# Mutating an antibody Fv against a Paenibacillus oxidase family protein

The target was a pyridoxamine 5'-phosphate oxidase family protein from Paenibacillus.

Target sequence: MDYVQGFKEIMEVSGHLALATSADNKPNVRVMSHFYDADQGIVYVSTFKQSPKTAEFAANDKIAFTTLPEAATGRLVRVTDATVKKSEHSVYDLEAGFTKNNPSFAFTLKEAGPMFEVYEFHFNEAIVTMGHMQMETITL

Starting Fv: VH: EVQLVQSGAEVKKPGSSVKVSCKASGYTFTGHYMHWVRQAPGQGLEWIGEIDSAWDDTKYNQKFKDRATLTVDKSTSTAYMELSSLRSEDTAVYYCARLEPKEEGWVFGVWGQGTLVTVSS VL: DIQMTQSPSSVSASVGDRVTITCKASQSVSKFLAWYQQKPGKSPKLLIYKANKLDSGVPSRFSDSGSGTDFTLTISSLQPEDFATYFCQQLYSTPYTFGGGTKVEIK

Modelled complex:
């Protein structure tokens, strides 16, 4: 079982993740569009400027996430020790990434691009689930 | 009610610096952008720059990049604009304004009352 | 930088008149344009943003139109409290530039 290869396959096609934040000892969770930059090992997300999550990120930069289970296989990637930072990139700099697994995002950028800002999730480990009782932590 | 209250008028000599404060109330300060705009007497409005109060990330109009510094103090919900190497043409009313999302765009929806800075020898 | 050219620079008008102010961007700003009213000695006040979205409490006699590069603010029936200076602003990309202003004066 090649969990590193499984990680790469899952992250290549994943378009959405569930993101957990915590601020003032209060957890929060939501689903977000994302893409994974395999060359840098960074997950990118975009969100509206001034949304509540951007203040949550600044108050506590420790976040966790899971990709959604693949429909046919149930495979997923979960990251429990990640750090978020505000990206220097605009959504336009990363348009190809954001539209790869979510082509409708191109319309969103056309209509509302100036309202978005980009965040980066940095992590060194991931928990890869390949099936029932097939789960391993990998180091990246 | 959302309010932005600025520091009082200042008279400065050429070559000095000024630091204008903008105290925010009526909303959660962290998570909103603050913008700074100036208006010379009888003239139009000129955007100076912006600061993301959550991340201290700034952008400046290139005209002011070497002389303007935007900061925030989250503990007092206060934004600051400092302009150095003052010249007579820097005489203006300086405004802070909060960026507000609207359904179809962004606006400066809340403005401070303005701070007159006069630069004269 | 996106230049905003606003015209006319002033207009003399009477109560009840229809006033039209135009704002032209040097490149497309899509729908990211706002209009402000400023009275002497006061800070600017938001009036209207793209797609005829009036800010809270703004009278319905104010309307706007346009997209891309050409925008128009209309006051359908001028009232005494509307004598002020009006500015457009693009919020598409930094620096967020303003038009030069239009002073609406009593005739």

The site combined a loop bearing Lys49 and Gln50, strands bearing Phe48, Lys85, Lys86, Glu117 and Tyr119, and helical patches around Ala58 and around Pro114 and Met115. Antibody residues are marked VH or VL and numbered sequentially along each chain; unmarked residues are the target's. All structures and binding effects described here, however plausible, were computed and not measured. Each step was compared with the reference, the best design up to that point.

## Step 1: Leucine in place of VH Trp106

In CDR-H3, VH Trp106 lay against Lys49 and Met115. With leucine there, predicted affinity increased, and the mutant became the reference.

Leucine kept both contacts and added Gln50, while VL Tyr96 formed a hydrogen bond to Lys49. The smaller side chain probably let the target loop settle in better, although VH Trp55 lost its contact with Ala58 and its hydrogen bond to Tyr119.

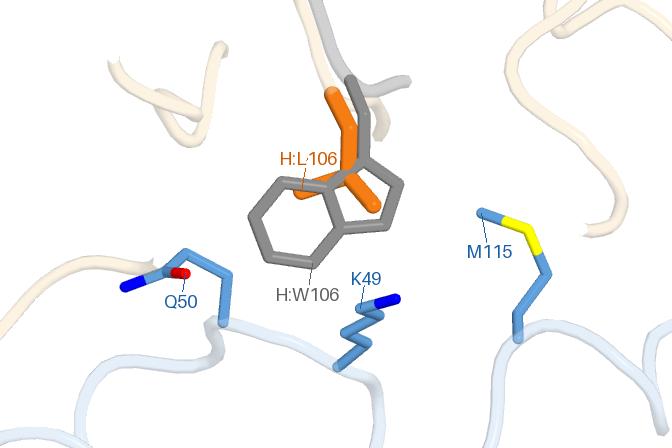
Leucine (orange) in place of VH Trp106 (gray, overlaid on the new pose), with target Lys49, Gln50 and Met115 in blue. Dashes in these pictures mark polar contacts in a single prediction; a bond that most other predictions lack is treated as absent in the text.

## Step 2: Valine in place of VH Ala54

VH Ala54, in CDR-H2, rested on the helix at Ala58. Valine decreased predicted affinity sharply.

It still touched Ala58, but the bond from VL Tyr96 to Lys49 disappeared. A bulkier group against the helix may have shifted the Fv enough to disturb that contact.

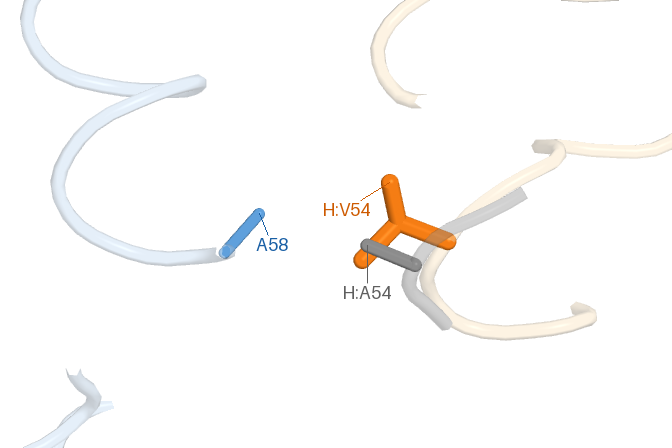
Valine in place of VH Ala54, beside Ala58.

## Step 3: Leucine in place of VH His32

VH His32 of CDR-H1 only grazed Gln50. Its mutation to leucine brought a large decrease in predicted affinity.

Leucine was equally peripheral. VH Leu99 gained a backbone hydrogen bond to Gln50 and VL Tyr96 lost its bond to Lys49, an exchange that did not explain so large an effect.

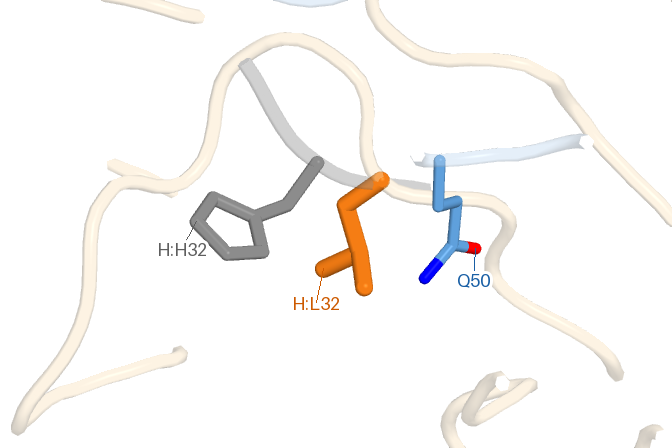
Leucine in place of VH His32, near Gln50.

## Step 4: Histidine in place of VH Tyr33, phenylalanine in place of VL Tyr96

VH Tyr33 contacted Lys49, Gln50 and Glu117, and made hydrogen bonds to Lys86, Glu117 and, through its backbone, Gln50. VL Tyr96 bonded to Lys49. Predicted affinity decreased when both were replaced.

Histidine kept the loop contacts but reached neither Lys86 nor Glu117, and phenylalanine made no lasting contact. New bonds to Gln50 elsewhere apparently failed to make up for the two missing hydroxyl groups.

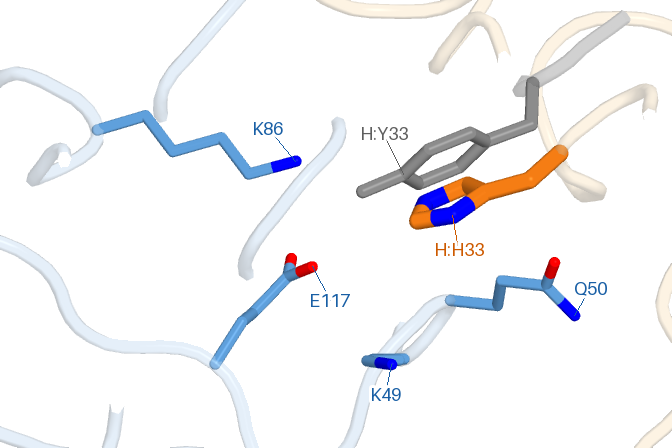
Histidine in place of VH Tyr33, with Lys49, Gln50, Lys86 and Glu117.

## Step 5: Aspartate in place of VL Leu91, valine in place of VL Tyr92

In CDR-L3, VL Leu91 brushed Met115 and VL Tyr92 leaned on Pro114. Together the mutations decreased predicted affinity.

Both new residues merely skimmed Pro114; VL Phe32 also left Met115, and VL Tyr96 lost its Lys49 bond. A carboxylate and a short side chain probably covered this nonpolar patch poorly.

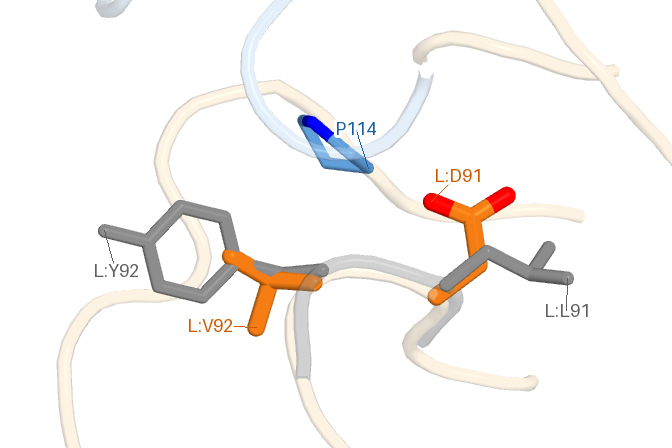
Aspartate in place of VL Leu91 and valine in place of VL Tyr92, near Pro114, with the old binder overlaid on the new pose.

## Step 6: Tyrosine in place of VH Asp52, glutamate in place of VH Trp55

VH Asp52 formed a salt bridge with Lys86, though close to the similarly charged Glu117. VH Trp55 spread across Phe57, Lys85, Lys86 and Tyr119. Predicted affinity decreased steeply for the double mutant.

The Fv adopted a different pose, with tyrosine against Pro114 and bonded to its backbone, and glutamate without a steady partner. Removing both the salt bridge and the broad ring likely unseated CDR-H2.

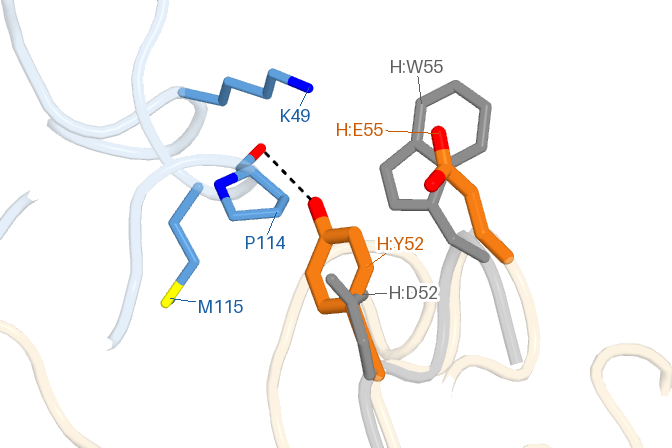
Tyrosine in place of VH Asp52 and glutamate in place of VH Trp55, with Lys49, Pro114 and Met115, the old binder overlaid on the new pose.

## Step 7: Leucine in place of VL Phe32

VL Phe32, in CDR-L1, sat against Met115. Leucine caused a large decrease in predicted affinity.

It still met Met115, but packing was lost between VH Leu106 and Met115, VH Tyr33 and Lys49, and VH Asp57 and Lys86. The flat ring may have helped to orient the whole Fv.

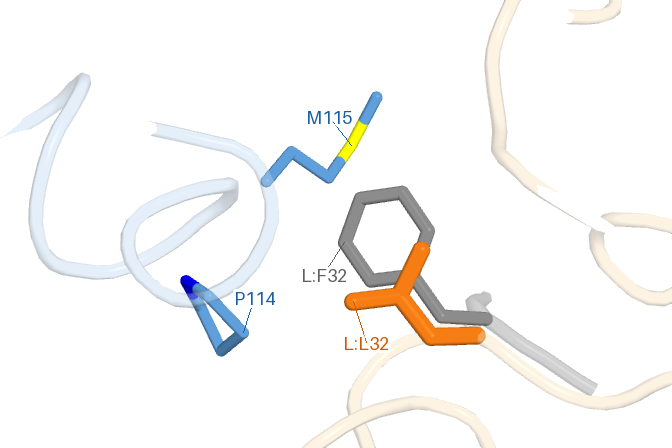
Leucine in place of VL Phe32, with Pro114 and Met115, the old binder overlaid on the new pose.

## Step 8: Glutamate in place of VH Gly31, leucine in place of VH Ala54

The backbone of VH Gly31 bonded to Gln50, and VH Ala54 touched Ala58. With both mutated, predicted affinity decreased greatly.

Those contacts survived and VH Trp55 regained its Tyr119 bond, but VL Tyr96 lost Lys49. The resemblance to step 2 suggested crowding at VH position 54, though the glutamate could also have contributed.

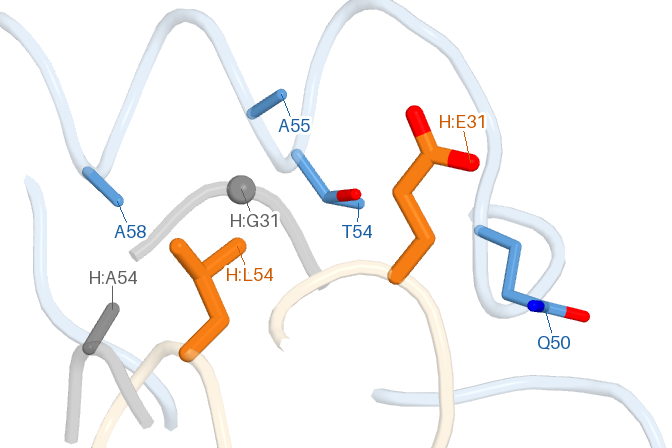
Glutamate in place of VH Gly31 and leucine in place of VH Ala54, with Gln50, Thr54, Ala55 and Ala58.

## Step 9: Aspartate in place of VH Glu50

VH Glu50 of CDR-H2 made a salt bridge with Lys49. Shortening it to aspartate decreased predicted affinity.

Aspartate held no stable contact with the target. It had the same charge, but with one methylene fewer it presumably could not reach the lysine.

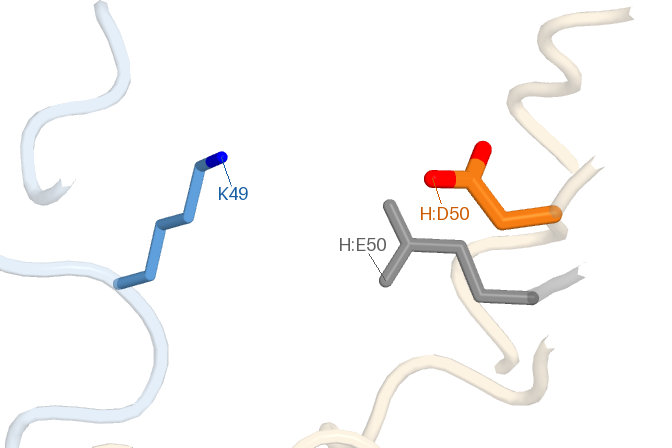
Aspartate in place of VH Glu50, with Lys49.

## Step 10: Aspartate in place of VH Gly31

VH Gly31, with its backbone bond to Gln50, was next mutated alone. The result was a decrease in predicted affinity.

Aspartate lost that bond and only brushed Gln50 and Ala55, although VH His32 and VH Leu99 gained bonds to Gln50. Glutamate had kept the bond in step 8, so the difficulty may have been a carboxylate held close to the backbone.

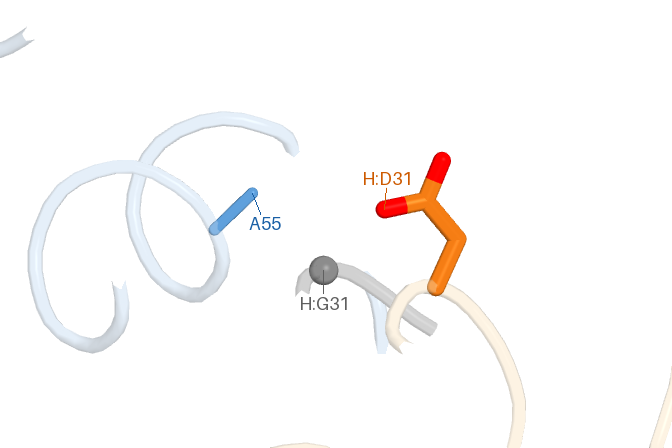
Aspartate in place of VH Gly31, near Ala55.

## Step 11: Tyrosine in place of VH Trp55, histidine in place of VH Leu99

VH Trp55 covered Phe57, Lys85, Lys86 and Tyr119, whereas VH Leu99 lightly touched Lys49 and Gln50. This pair of mutations strongly decreased predicted affinity.

Tyrosine retained only Lys86. Histidine bonded to the side chain and backbone of Gln50, but VH Tyr33 lost its own Gln50 bond and its Lys49 contact. The smaller ring, the rearrangement around Gln50, or both may have been responsible.

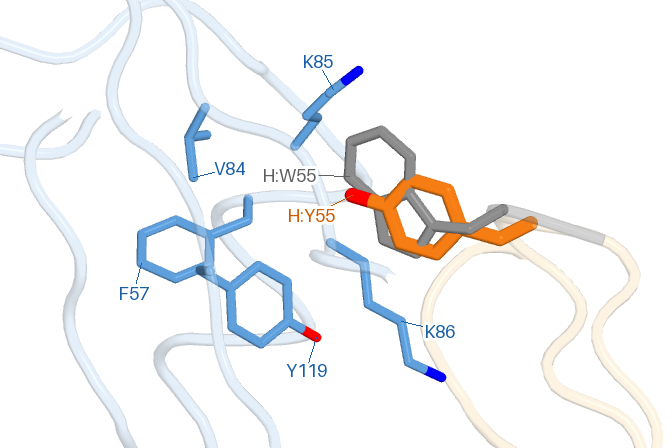
Tyrosine in place of VH Trp55, with Phe57, Val84, Lys85, Lys86 and Tyr119.

## Step 12: Aspartate in place of VH Trp55, methionine in place of VL Phe32

VH Trp55 occupied the surface around Lys86, and VL Phe32 met Met115. On their replacement, predicted affinity decreased drastically.

The Fv could not be placed reliably, so no new contacts could be assigned. Losing two aromatic supports at once was a plausible cause.

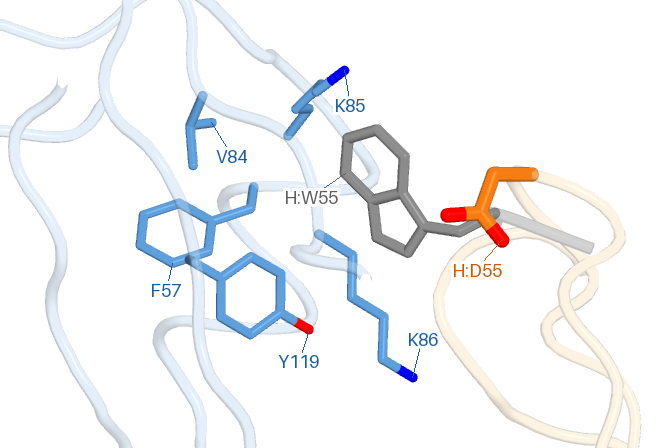
Aspartate in place of VH Trp55, overlaid on the reference pose, with Phe57, Val84, Lys85, Lys86 and Tyr119.

## Step 13: Glutamate in place of VH Pro101, lysine in place of VL Ser93

VH Pro101 in CDR-H3 touched Gln50, and VL Ser93 in CDR-L3 touched Pro114. Predicted affinity increased, and both mutations joined VH Leu106 in the reference.

Each new residue kept its predecessor's partner. Glutamate and VH Leu106 also reached Phe48, while VH Trp55 left Phe57. The wider CDR-H3 footprint may have helped, but neither mutation could be credited separately.

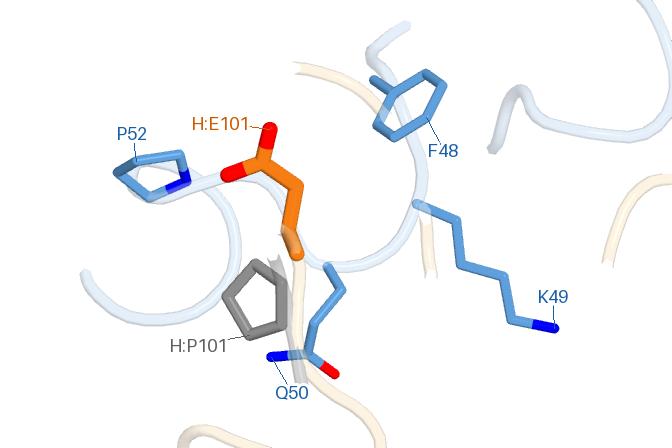
Glutamate in place of VH Pro101, with Phe48, Lys49, Gln50 and Pro52.

## Step 14: Serine in place of VH Glu101

VH Glu101 lay along Phe48 and Gln50. Serine left predicted affinity essentially unchanged, and the reference kept glutamate.

Serine touched only Gln50, while VH Glu104 took up contact with Phe48. A charge at VH position 101 thus seemed dispensable; the preceding gain may have come from removing proline or adding VL Lys93.

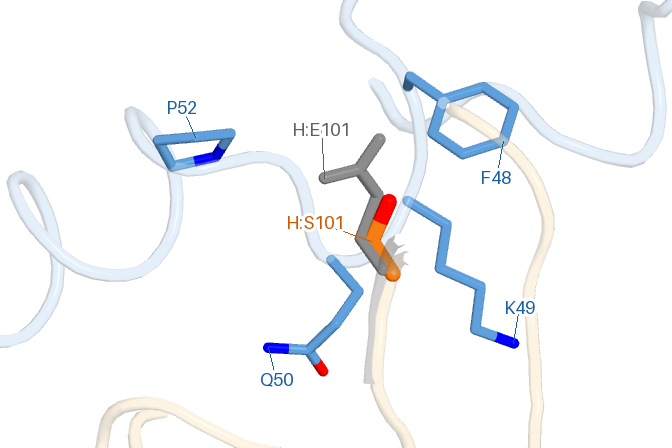
Serine in place of VH Glu101, with Phe48, Lys49, Gln50 and Pro52.

## Step 15: Isoleucine in place of VH Leu99

In the current reference, VH Leu99 fitted against both Lys49 and Gln50. Predicted affinity decreased with isoleucine.

Only the Gln50 contact remained. Moving the branch nearer the backbone probably drew nonpolar surface away from the lysine's long side chain.

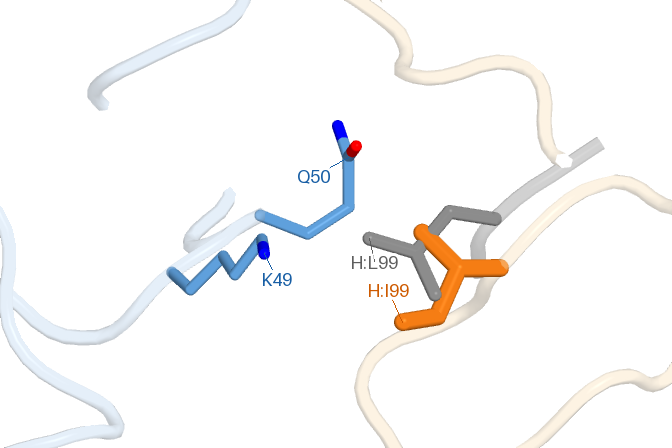
Isoleucine in place of VH Leu99, with Lys49 and Gln50.

## Step 16: Glutamate in place of VH Asp57, methionine in place of VL Leu91

VH Asp57 lay against Lys86 in a salt bridge, and VL Leu91 grazed Met115. The two mutations produced a severe decrease in predicted affinity.

No dependable pose emerged, leaving no contacts to explain it. A longer acid might have fitted Lys86 poorly, but the methionine could equally have interfered.

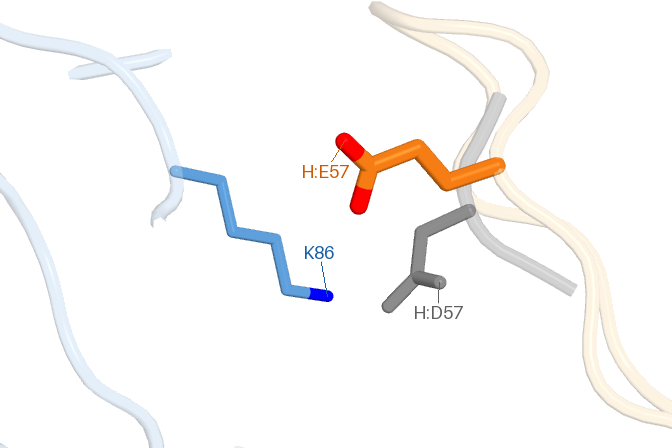
Glutamate in place of VH Asp57, overlaid on the reference pose, with Lys86.

## The final design: VH Leu106, VH Glu101 and VL Lys93

The best design was that of step 13, with leucine in place of VH Trp106, glutamate in place of VH Pro101 and lysine in place of VL Ser93. Its predicted affinity had increased greatly over the start, and its interface was modelled with confidence.

Final Fv: VH: EVQLVQSGAEVKKPGSSVKVSCKASGYTFTGHYMHWVRQAPGQGLEWIGEIDSAWDDTKYNQKFKDRATLTVDKSTSTAYMELSSLRSEDTAVYYCARLEEKEEGLVFGVWGQGTLVTVSS VL: DIQMTQSPSSVSASVGDRVTITCKASQSVSKFLAWYQQKPGKSPKLLIYKANKLDSGVPSRFSDSGSGTDFTLTISSLQPEDFATYFCQQLYKTPYTFGGGTKVEIK

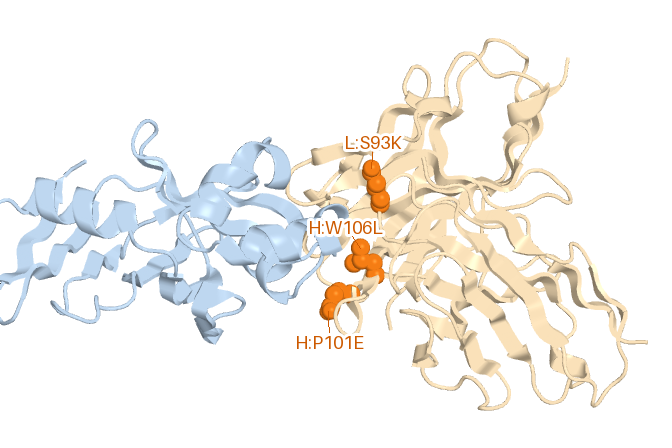
The final complex, with the target pale blue, the Fv pale orange and the mutated side chains as orange spheres.

Around Lys49 and Gln50, the predictions favored leucines at VH 99 and 106, glycine at VH 31, an acid with glutamate's reach at VH 50, and a hydrogen-bonding tyrosine at VL 96. VH Tyr33 linked this loop to Lys86 and Glu117. Lys86 was best served by short acids at VH 52 and 57 beside the broad ring of VH Trp55, and the Pro114 and Met115 patch by aromatics at VL 32 and 92. Of these, VH 33, 52, 55 and 57 and VL 92 and 96 were tested only in double mutants, so their individual roles remained inferences. VH 101 accepted either glutamate or serine alongside VL Lys93.

The predictions disfavored added bulk at VH 54, acids at VH 31, and leucine at position 32 of either chain. Extra hydrogen bonds to Gln50 did not rescue designs that gave up other contacts, and even conservative mutations decreased predicted affinity when they altered a side chain's reach or shape at Lys49 or Met115.